Antibody Fv variants against the SOS operon TUM protein of Escherichia phage 186

The starting design is an antibody Fv that rests mainly through CDR-H2 and CDR-L3 on the helices and adjoining loops of its target, the SOS operon TUM protein of Escherichia phage 186. All structures and binding outcomes described here are computed predictions, not measurements.

Target sequence: MDRELNEHVMIERVEMIARLTAEGTCQERDREIALNLIAEIARGNLMKNNNFSVVFSAPPVGETFAKEGKVKVNITLDKDQKIGQPVIDAFQCELTKRIQSVFPSTRVTVKKGSMTGVELMGFDKDSDREALDSILQEVWEDESWR

Starting design: VH: QVQLQESGPGLVKPSETLSLTCTVSGFSVSKKILHWVRQAPGKGLEWLGVIYTPDWAFYNTPFTSRLTISVDTSKNQFSLKLSSVTAADTAVYYCARMGGSYFDHWGQGTLVTVSS VL: EIVLTQSPDFQSVTPKEKVTITCRASQSVNKRLHWYQQKPDQSPKLLIKHASERVSGIPSRFSGSGSGTDFTLTINSLEAEDAATYYCQQHSFGYTTFGQGTKLEIK

Predicted complex (target, then binder):
């Protein structure tokens, strides 16, 4: 029920932006901005539709995709789960340490949000994604850091 | 020898709280990760949740507002409370021990019927 | 949520035949896909862990394969005691899901 309402609102927002951009007198910059907004809405809705998901995404439009040091791991933990802030801080610390031992320039963030999700940005090799998956799973289950 | 045994009342009235205990032997609840899983009559397996520590616990989304899982290391027990039950909560309830990402040991299960 | 979809839901099988059950994950689970057998009025029993590793004491006629999203459980030369419901399962990042189950019956 709440999911259907959110999807309807999302569709209406995307339609409105697309229609105003197509029907209005727009410069190329305005069209680019409109497309970026549509992509952000769609990306956000995909993350909200799952109990848990892993998302591979490009940086938001407006950031130049640079060739080095642009890898990020963003973890959202469902705020309605039994998860304490001290353990979140310890999880982020341990996860950062283990990820950076393999991918030194990786920025790791862990925050609470409306649903649990893992976003791996800038990892385009399957072997890198598998390594990150393994590290995440090990830290999630390992008792040594908590 | 590893054993898990579920216990609790077999009949619970609607709107009340279902309370179950898993008593384990052959290992300590502090050394292994335990999950609750249930199975409605004639249906498939449904995962309920896991507790690593009291503040690192994950519940299946439909149950986050009604489910509490707890561990008592002094009694070597693993417990479940499910509040505001309805007939849809009638099921066999299992506790299960996680190995890697798999369940290497299961209790025999206990049927809980929610009925007036 | 990582959804596991099994196929088929139900199969009636002659003894000695080869049976293939599939499990497809909505997202990669790497090799963290496991298979269980459940007979009527019994608890699930682990058969295969990590996609292909047979658990000690499980007959060699059971085998598993796959990685990522597509997985298969194979029973070579089905025996009467193999009549059961079979489930695939994954656990990733704190969350467990099961496939809907595949019921095998003996003709």
């Amino acid at each position: 029920m709440d999911r259907e309402l959110n999807e309807h609102v999302m569709i209406e927002r995307v339609e409105m932006i697309a229609r105003l951009t197509a029907e209005g007198t727009c410069q190329e910059r305005d069209r680019e901005i409109a497309l970026n907004l549509i992509a952000e809405i769609a990306r956000g809705n995909l993350m909200k539709n799952n109990n848990f998901s892993v998302v591979f995404s490009a940086p938001p439009v407006g950031e130049t995709f640079a060739k080095e040091g642009k890898v990020k791991v963003n973890i959202t933990l469902d705020k309605d789960q039994k998860i304490g802030q001290p353990v979140i801080d310890a999880f982020q610390c341990e996860l950062t340490k283990r990820i950076q031992s393999v991918f030194p320039s990786t920025r790791v963030t862990v925050k609470k949000g409306s649903m649990t999700g893992v976003e791996l940005m800038g990892f385009d090799k399957d072997s890198d994604r598998e390594a990150l998956d393994s590290i995440l799973q090990e830290v999630w289950e390992d008792e040594s850091w908590r | 020898q590893v054993q898990l045994q579920e216990s609790g009342p077999g009949l619970v009235k609607p709107s009340e709280t279902l309370s179950l205990t898993c008593t384990v032997s052959g290992f300590s609840v502090s050394k292994k990760i335990l999950h609750w899983v249930r199975q409605a009559p004639g249906k498939g397996l449904e995962w309920l949740g896991v507790i690593y520590t009291p503040d690192w616990a994950f519940y299946n989304t439909p149950f986050t507002s009604r489910l509490t899982i707890s561990v008592d290391t002094s009694k070597n027990q693993f417990s479940l409370k499910l509040s505001s039950v309805t007939a849809a909560d009638t099921a066999v309830y299992y506790c299960a021990r996680m190995g890697g990402s798999y369940f290497d040991h299961w209790g025999q299960g206990t049927l809980v019927t929610v009925s007036s | 949520e990582i959804v596991l979809t099994q196929s088929p839901d139900f199969q009636s099988v002659t003894p000695k035949e080869k049976v293939t059950i599939t499990c497809r994950a909505s997202q990669s689970v790497n090799k963290r896909l496991h298979w269980y057998q459940q007979k009527p009025d019994q608890s699930p029993k682990l058969l295969i862990k990590h996609a292909s590793e047979r658990v000690s004491g499980i007959p060699s006629r059971f085998s598993g394969s796959g990685s990522g999203t597509d997985f298969t459980l194979t029973i070579n030369s089905l025996e009467a005691e193999d009549a059961a419901t079979y489930y695939c399962q994954q656990h990733s990042f704190g969350y467990t899901t099961f496939g809907q189950g595949t019921k095998l019956e003996i003709k």

Residues are numbered sequentially along each chain, not by an antibody scheme. Binder residues carry the prefix VH or VL, and those without a prefix belong to the target.

In CDR-H2, VH W56 lies among L77, I83, V87, F91, W140, W145 and R146, while the backbone from VH D55 to VH A57 hydrogen bonds with the backbone of G84 and K82. VH Y52 meets E141 and R146, and VH F58 lies against I83 and W140. In the light chain, VL F93 contacts F52, V54, L136, Q137 and W140, VL Y95 hydrogen bonds to Q81 and T116, and VL R32 forms a salt bridge with D133.

Trial 1 introduces VH W56F + VH G99I + VL F93L, and the variant is predicted to bind better than the start. VH F56 keeps much of the tryptophan's packing but loses L77, F91 and a hydrogen bond to the W140 backbone. VH I99 in CDR-H3, like the glycine before it, makes no lasting target contact. VL L93 gives up F52, V54 and Q137, stays against L136 and W140, and reaches T116. Nearby, VH Y52 gains a hydrogen bond to W140. No single substitution can be credited, and all three are carried forward as the running best.

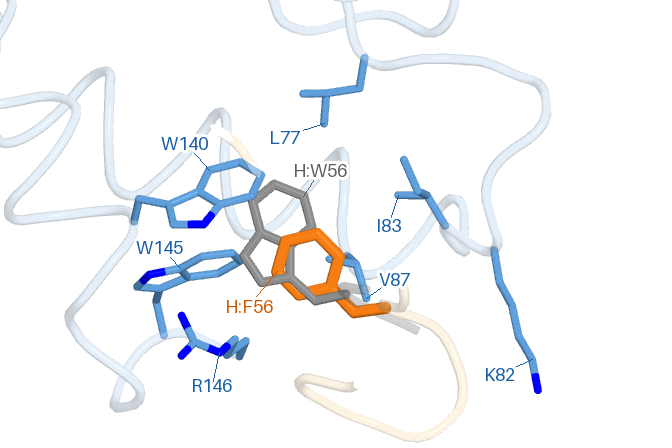
VH W56F among target L77, K82, I83, V87, W140, W145 and R146, with the old side chain in gray, the new one in orange and target residues in blue. Only one of the repeated predictions is pictured each time, with dashes for its possible hydrogen bonds; the text counts only contacts that most of the models share.

Trial 2, VH K31G, is expected to enhance affinity. This CDR-H1 position only grazes E143 as either lysine or glycine, so the contacts do not explain the gain. The substitution joins the running best.

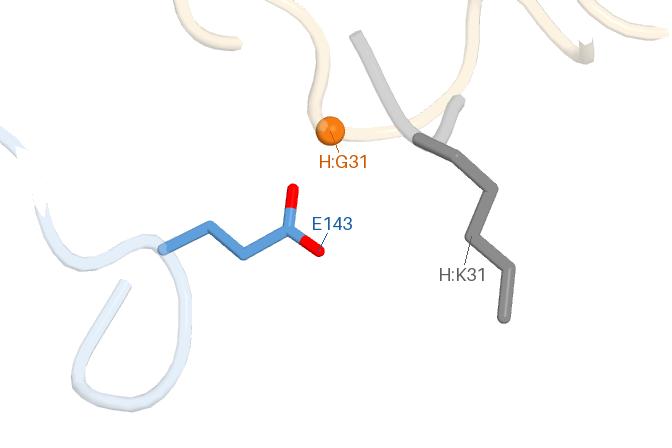
VH K31G beside target E143.

In trial 3, VH F56W restores the tryptophan and is predicted to be beneficial. Both rings contact I83, V87, W140 and W145, but the larger indole trades R146 for L77, I88 and F91, which suggests that it fills this hydrophobic pocket more completely. It also implies that the gain in trial 1 comes from one or both of the other substitutions. VH W56 is carried forward in the running best, alongside VH G31, VH I99 and VL L93.

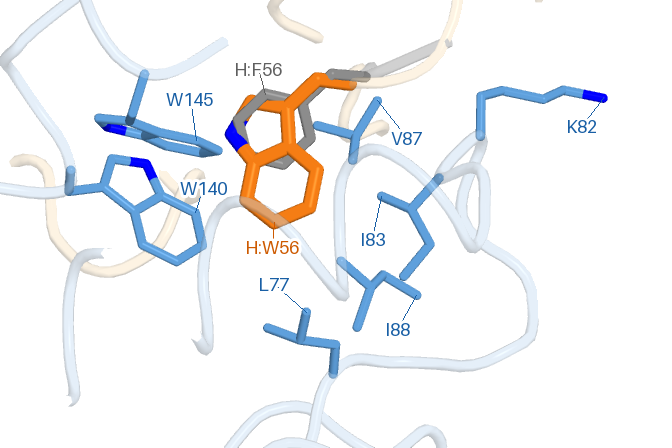
VH F56W with target L77, K82, I83, V87, I88, W140 and W145.

Trial 4 combines VH A57D + VH F58V + VL N30Y, giving what is expected to be a much weaker binder. VH D57 retains the alanine's contacts with K82, and VL Y30 in CDR-L1 settles against E130 and D133, where asparagine made little contact. VH V58, however, scarcely reaches Q81, I83 and W140, which the phenylalanine covered, and VH W56 loses L77, I88 and its backbone bond to K82. Loss of the aromatic ring is a plausible cause, though it is not isolated. None of the three is kept.

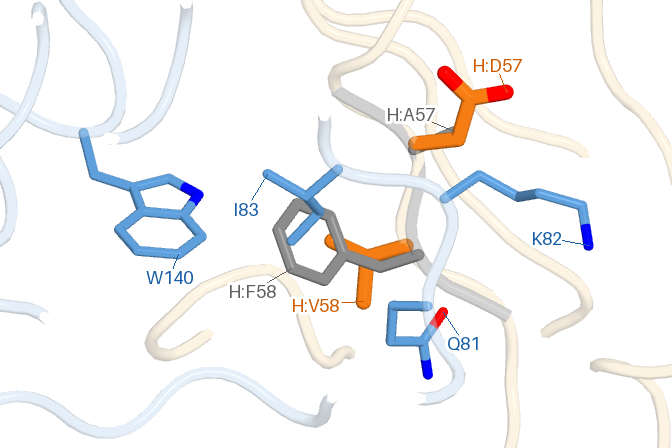
VH A57D + VH F58V near target Q81, K82, I83 and W140.

Trial 5, VH D55S, is predicted to be strongly deleterious and is set aside. Serine loses the backbone hydrogen bond to G84 and only brushes K82 and V87. The neighbouring VH W56 loses L77 and its bond to K82, and VH Y52 its bond to W140. Because aspartate bonds to the target through its backbone, its side chain may serve mainly to hold the CDR-H2 turn in shape.

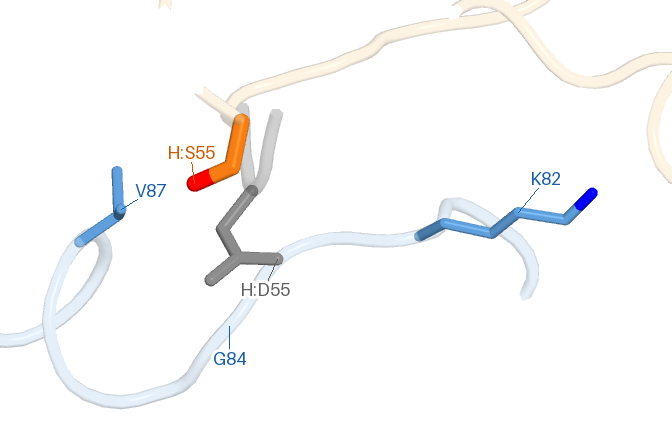
VH D55S with target K82, G84 and V87.

With VH W56L, trial 6 is predicted to bind worse than the running best. Leucine retains only I83 and V87, leaving L77, I88, F91, W140 and W145, and the backbone bond to K82 disappears. Hydrophobicity alone seems insufficient in a pocket that accommodates a broad, flat ring system, and tryptophan stays.

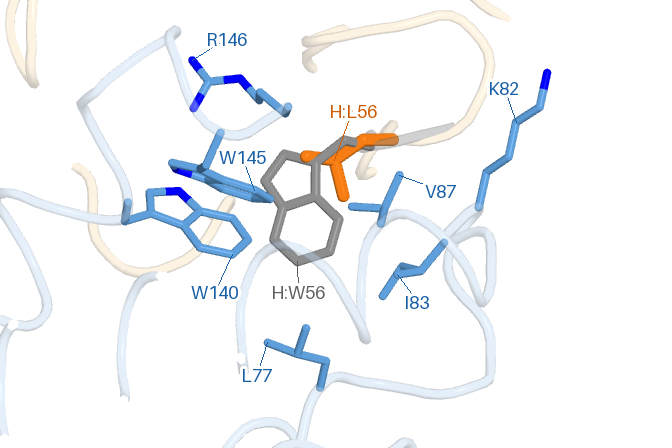
VH W56L among target L77, K82, I83, V87, W140, W145 and R146.

Trial 7 places VH S101H in CDR-H3 and is expected to reduce affinity sharply. Where serine hardly meets Q137 and E141, histidine lies against both and hydrogen bonds to them. Yet CDR-H2 loses the backbone bonds from VH D55 to G84 and from VH W56 to K82, along with the tryptophan's contact with L77. The larger side chain may win its local contacts by pulling the Fv away from more important ones. Serine is retained.

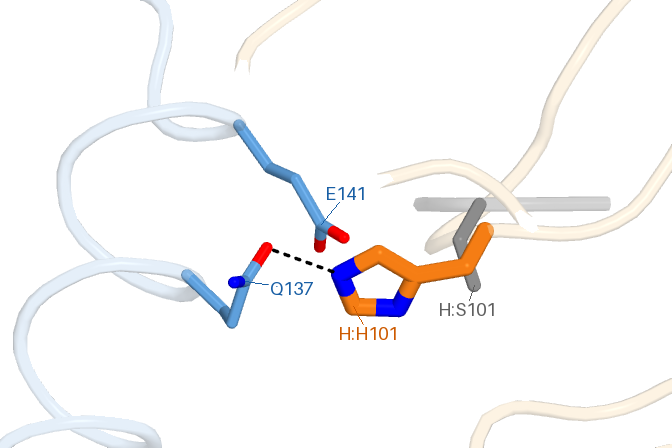
VH S101H beside target Q137 and E141.

In trial 8, VL Y95K is predicted to be neutral. Tyrosine hydrogen bonds to Q81 and rests on Q81 and T116, whereas lysine only skims Q81. Meanwhile, the backbones of VH G31 and VH Y52 gain hydrogen bonds to R146. Either the tyrosine's contacts contribute little or these gains offset their loss. The running best is unchanged.

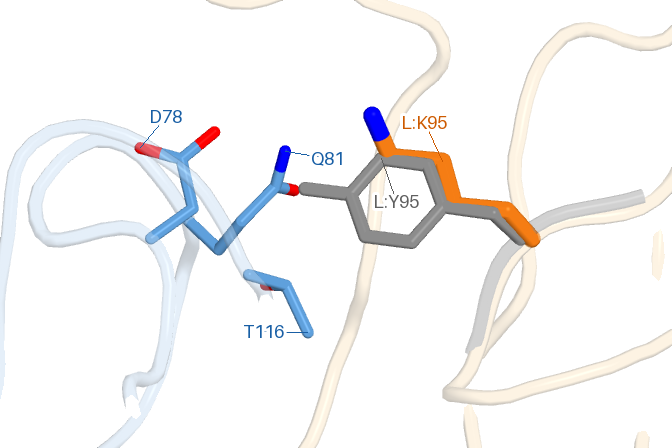
VL Y95K with target D78, Q81 and T116.

Trial 9, VH W56F + VH G100H + VL Y95A, is expected to yield a weaker binder and is not carried forward. VH F56 picks up R146 but loses L77, I88, F91 and the backbone bond to K82. VH H100 remains at the fringe of E141, as glycine was, and VL A95 no longer holds Q81 or T116. The smaller ring in the pocket probably contributes, given trial 3, although the other substitutions may share the cost.

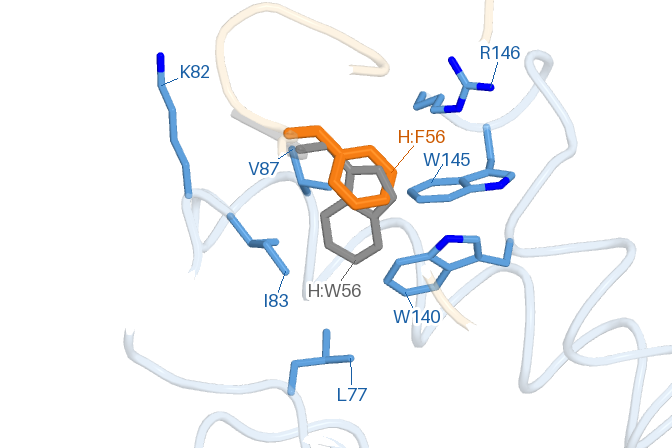
VH W56F with target L77, K82, I83, V87, W140, W145 and R146.

Trial 10 makes VH W56P + VL R54L + VL Y95R, and the variant is predicted to bind far worse. It cannot be placed reliably on the target, so its contacts are unknown. Proline removes the indole, restricts the backbone and lacks an amide hydrogen, any of which could upset CDR-H2. VL R54 in CDR-L2 has no stable target contact to lose, and VL Y95 tolerates lysine despite its contacts with Q81 and T116. Proline is therefore the likeliest cause, though untested alone. The set is dropped.

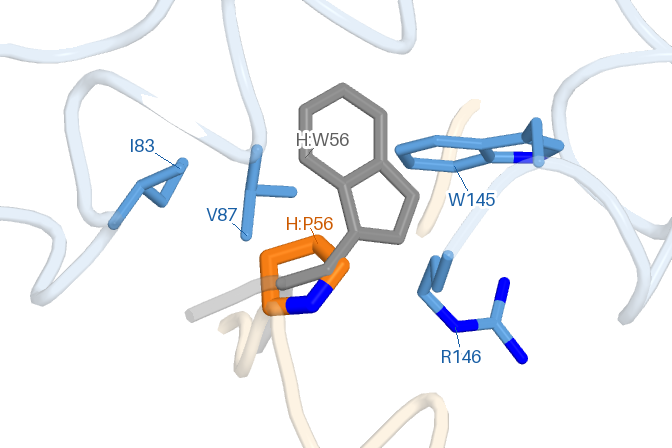
VH W56P near target I83, V87, W145 and R146, with the old binder laid onto the new pose.

In trial 11, VH D55Q + VH G100H + VL G94K is expected to reduce affinity greatly, and the running best stands. Again no dependable binding arrangement emerges. Before substitution, VH D55 bonds to the G84 backbone, while VH G100 and VL G94 lie just within reach of E141 and W140, respectively. Losing the aspartate may be costly, as in trial 5, and replacing the glycines could crowd the interface or strain their loops, but these effects cannot be separated.

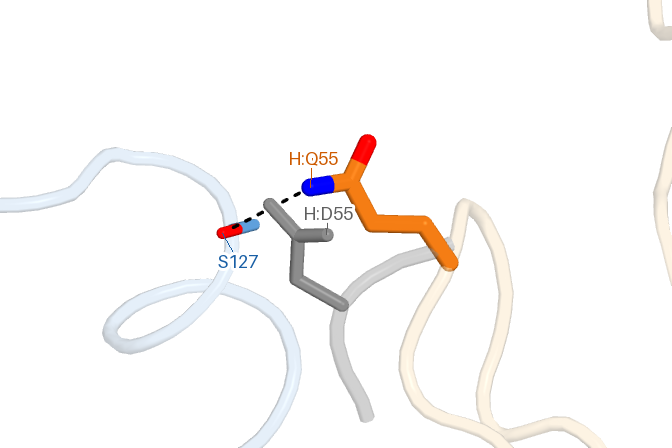
VH D55Q and target S127, with the old binder superimposed on the new pose.

For trial 12, VH Y52E, the prediction is a strongly deleterious effect. Tyrosine hydrogen bonds to W140 and lies against W140 and R146. Glutamate replaces these contacts with a salt bridge to R146, and VH W56 slips away from I88 and F91. The charge pair appears to be a poor exchange for a ring that covers W140 and may help seat the binder's tryptophan. Tyrosine is kept.

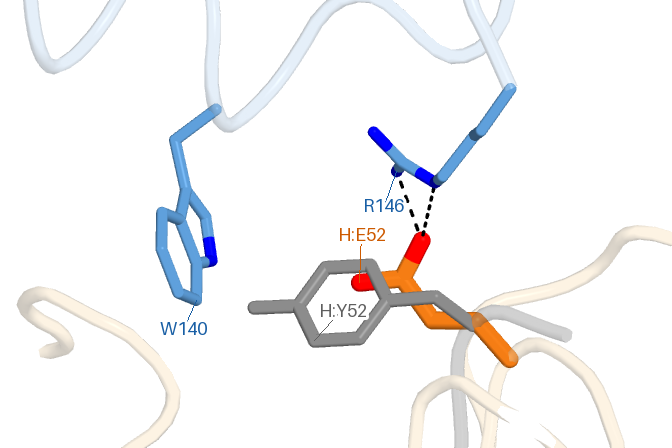
VH Y52E beside target W140 and R146.

Trial 13, VH T53Q, is predicted to bind about as well as the running best and is not adopted. Glutamine lies along R146, which threonine hardly reaches. VL S92 gains a hydrogen bond to Q137, while VH W56 loses F91. This CDR-H2 position seems to have room for a flexible polar side chain, without net benefit.

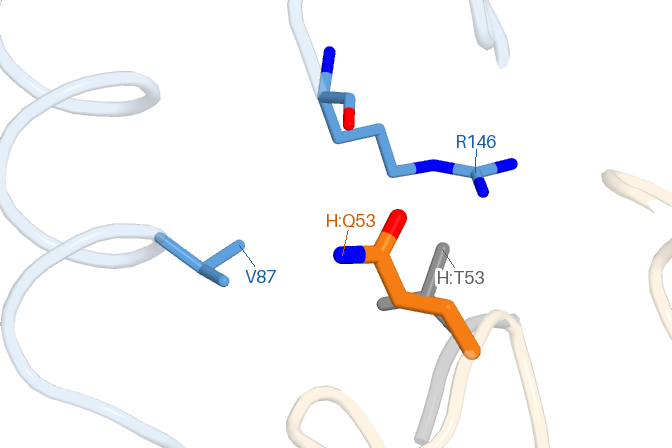
VH T53Q with target V87 and R146.

Trial 14 makes VH T53W at the same position and is expected to reduce affinity. Tryptophan spreads over E141, D142, E143, W145 and R146, and the Fv shifts on the target. VH D55 gains a salt bridge to R146 but loses its backbone bond to G84, and VH Y52 loses its hydrogen bond to W140. Unlike glutamine, the rigid, bulky ring apparently fits only by displacing the loop. Threonine remains.

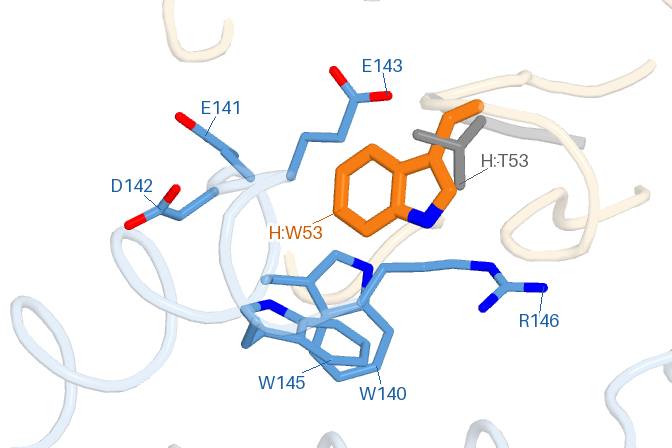
VH T53W with target W140, E141, D142, E143, W145 and R146, the old binder overlaid on the new pose.

In trial 15, VL L93I is predicted to be deleterious. Isoleucine keeps the leucine's contacts with T116, L136 and W140 but misses V118 on a target strand. As the two side chains are equal in size, the difference probably reflects shape, with leucine branching farther from the backbone. The running best keeps leucine.

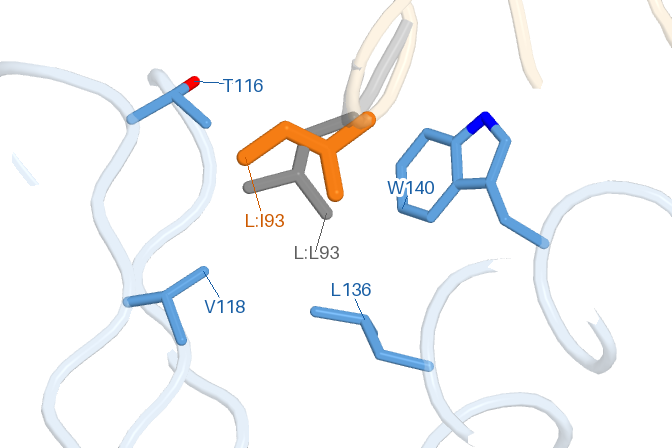
VL L93I among target T116, V118, L136 and W140.

The variant in trial 16, VL R32N, is expected to be a weaker binder. Asparagine still contacts Q137 but, being short and uncharged, cannot form the salt bridge with D133. New hydrogen bonds from VL N30 to the E130 backbone and from VL Y95 to T116 do not appear to compensate. This suggests that the charge pair is useful, and arginine is retained.

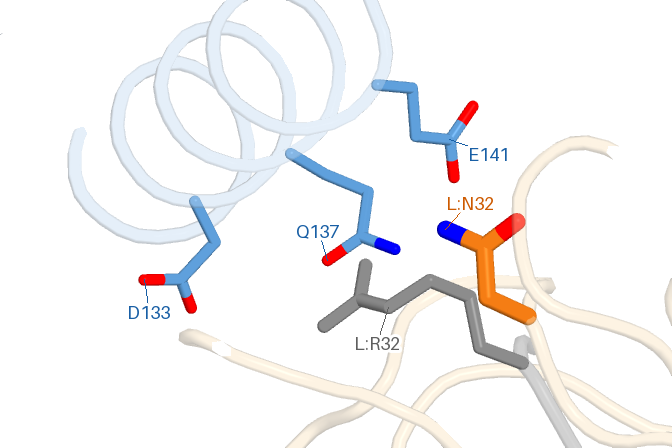
VL R32N with target D133, Q137 and E141.

Trial 17 combines VH G31N + VH W56F + VL L93F and is predicted to bind much worse. VH N31, like glycine, makes only glancing contact with E143. VH F56 again falls short of L77, I88 and F91, while VL F93 exchanges T116 for F52 and keeps V118, L136 and W140. Poorer filling of the pocket likely explains part of the loss, but the share of each substitution is unresolved. None is kept.

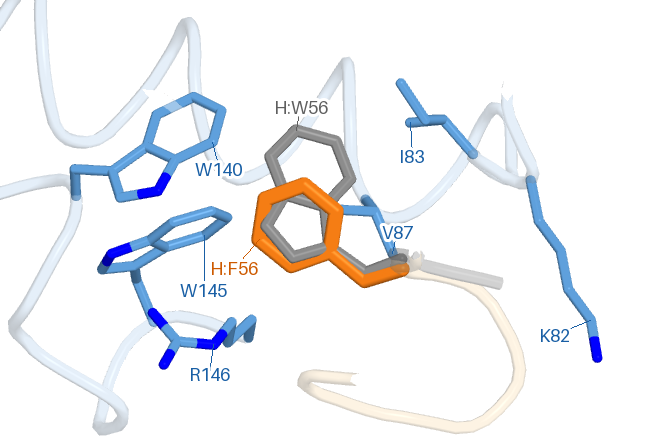
VH W56F with target K82, I83, V87, W140, W145 and R146, the old binder laid onto the new pose.

The best design overall is that of trial 3, which differs from the start by VH K31G + VH G99I + VL F93L. It is expected to be a much stronger binder than the start, and its interface is modelled with confidence.

Final design: VH: QVQLQESGPGLVKPSETLSLTCTVSGFSVSGKILHWVRQAPGKGLEWLGVIYTPDWAFYNTPFTSRLTISVDTSKNQFSLKLSSVTAADTAVYYCARMIGSYFDHWGQGTLVTVSS VL: EIVLTQSPDFQSVTPKEKVTITCRASQSVNKRLHWYQQKPDQSPKLLIKHASERVSGIPSRFSGSGSGTDFTLTINSLEAEDAATYYCQQHSLGYTTFGQGTKLEIK

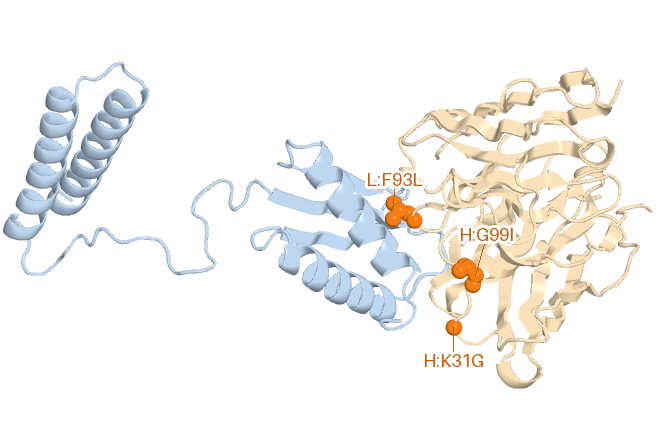
The whole final complex, with the target in pale blue, the binder in pale orange and the side chains that differ from the start as orange spheres.

The predictions favor a binder anchored by CDR-H2. VH W56 fills the pocket formed by L77, I83, V87, I88, F91, W140 and W145, with aromatic support from VH Y52 and probably VH F58, and VH D55 appears to preserve the backbone pairing with K82 and G84. In the light chain, they favor the aliphatic VL L93 against V118, L136 and W140, and the positively charged VL R32 opposite D133. Glycine is preferred to lysine at VH position 31 for reasons the contacts do not show, and the separate contribution of VH I99 is unknown. VL position 95 tolerates lysine, and VH position 53 glutamine. The predictions disfavor smaller side chains at VH position 56, replacement of VH D55, a negative charge in place of VH Y52, and bulky rings at VH positions 53 and 101, where added contacts come with the loss of backbone hydrogen bonds in CDR-H2.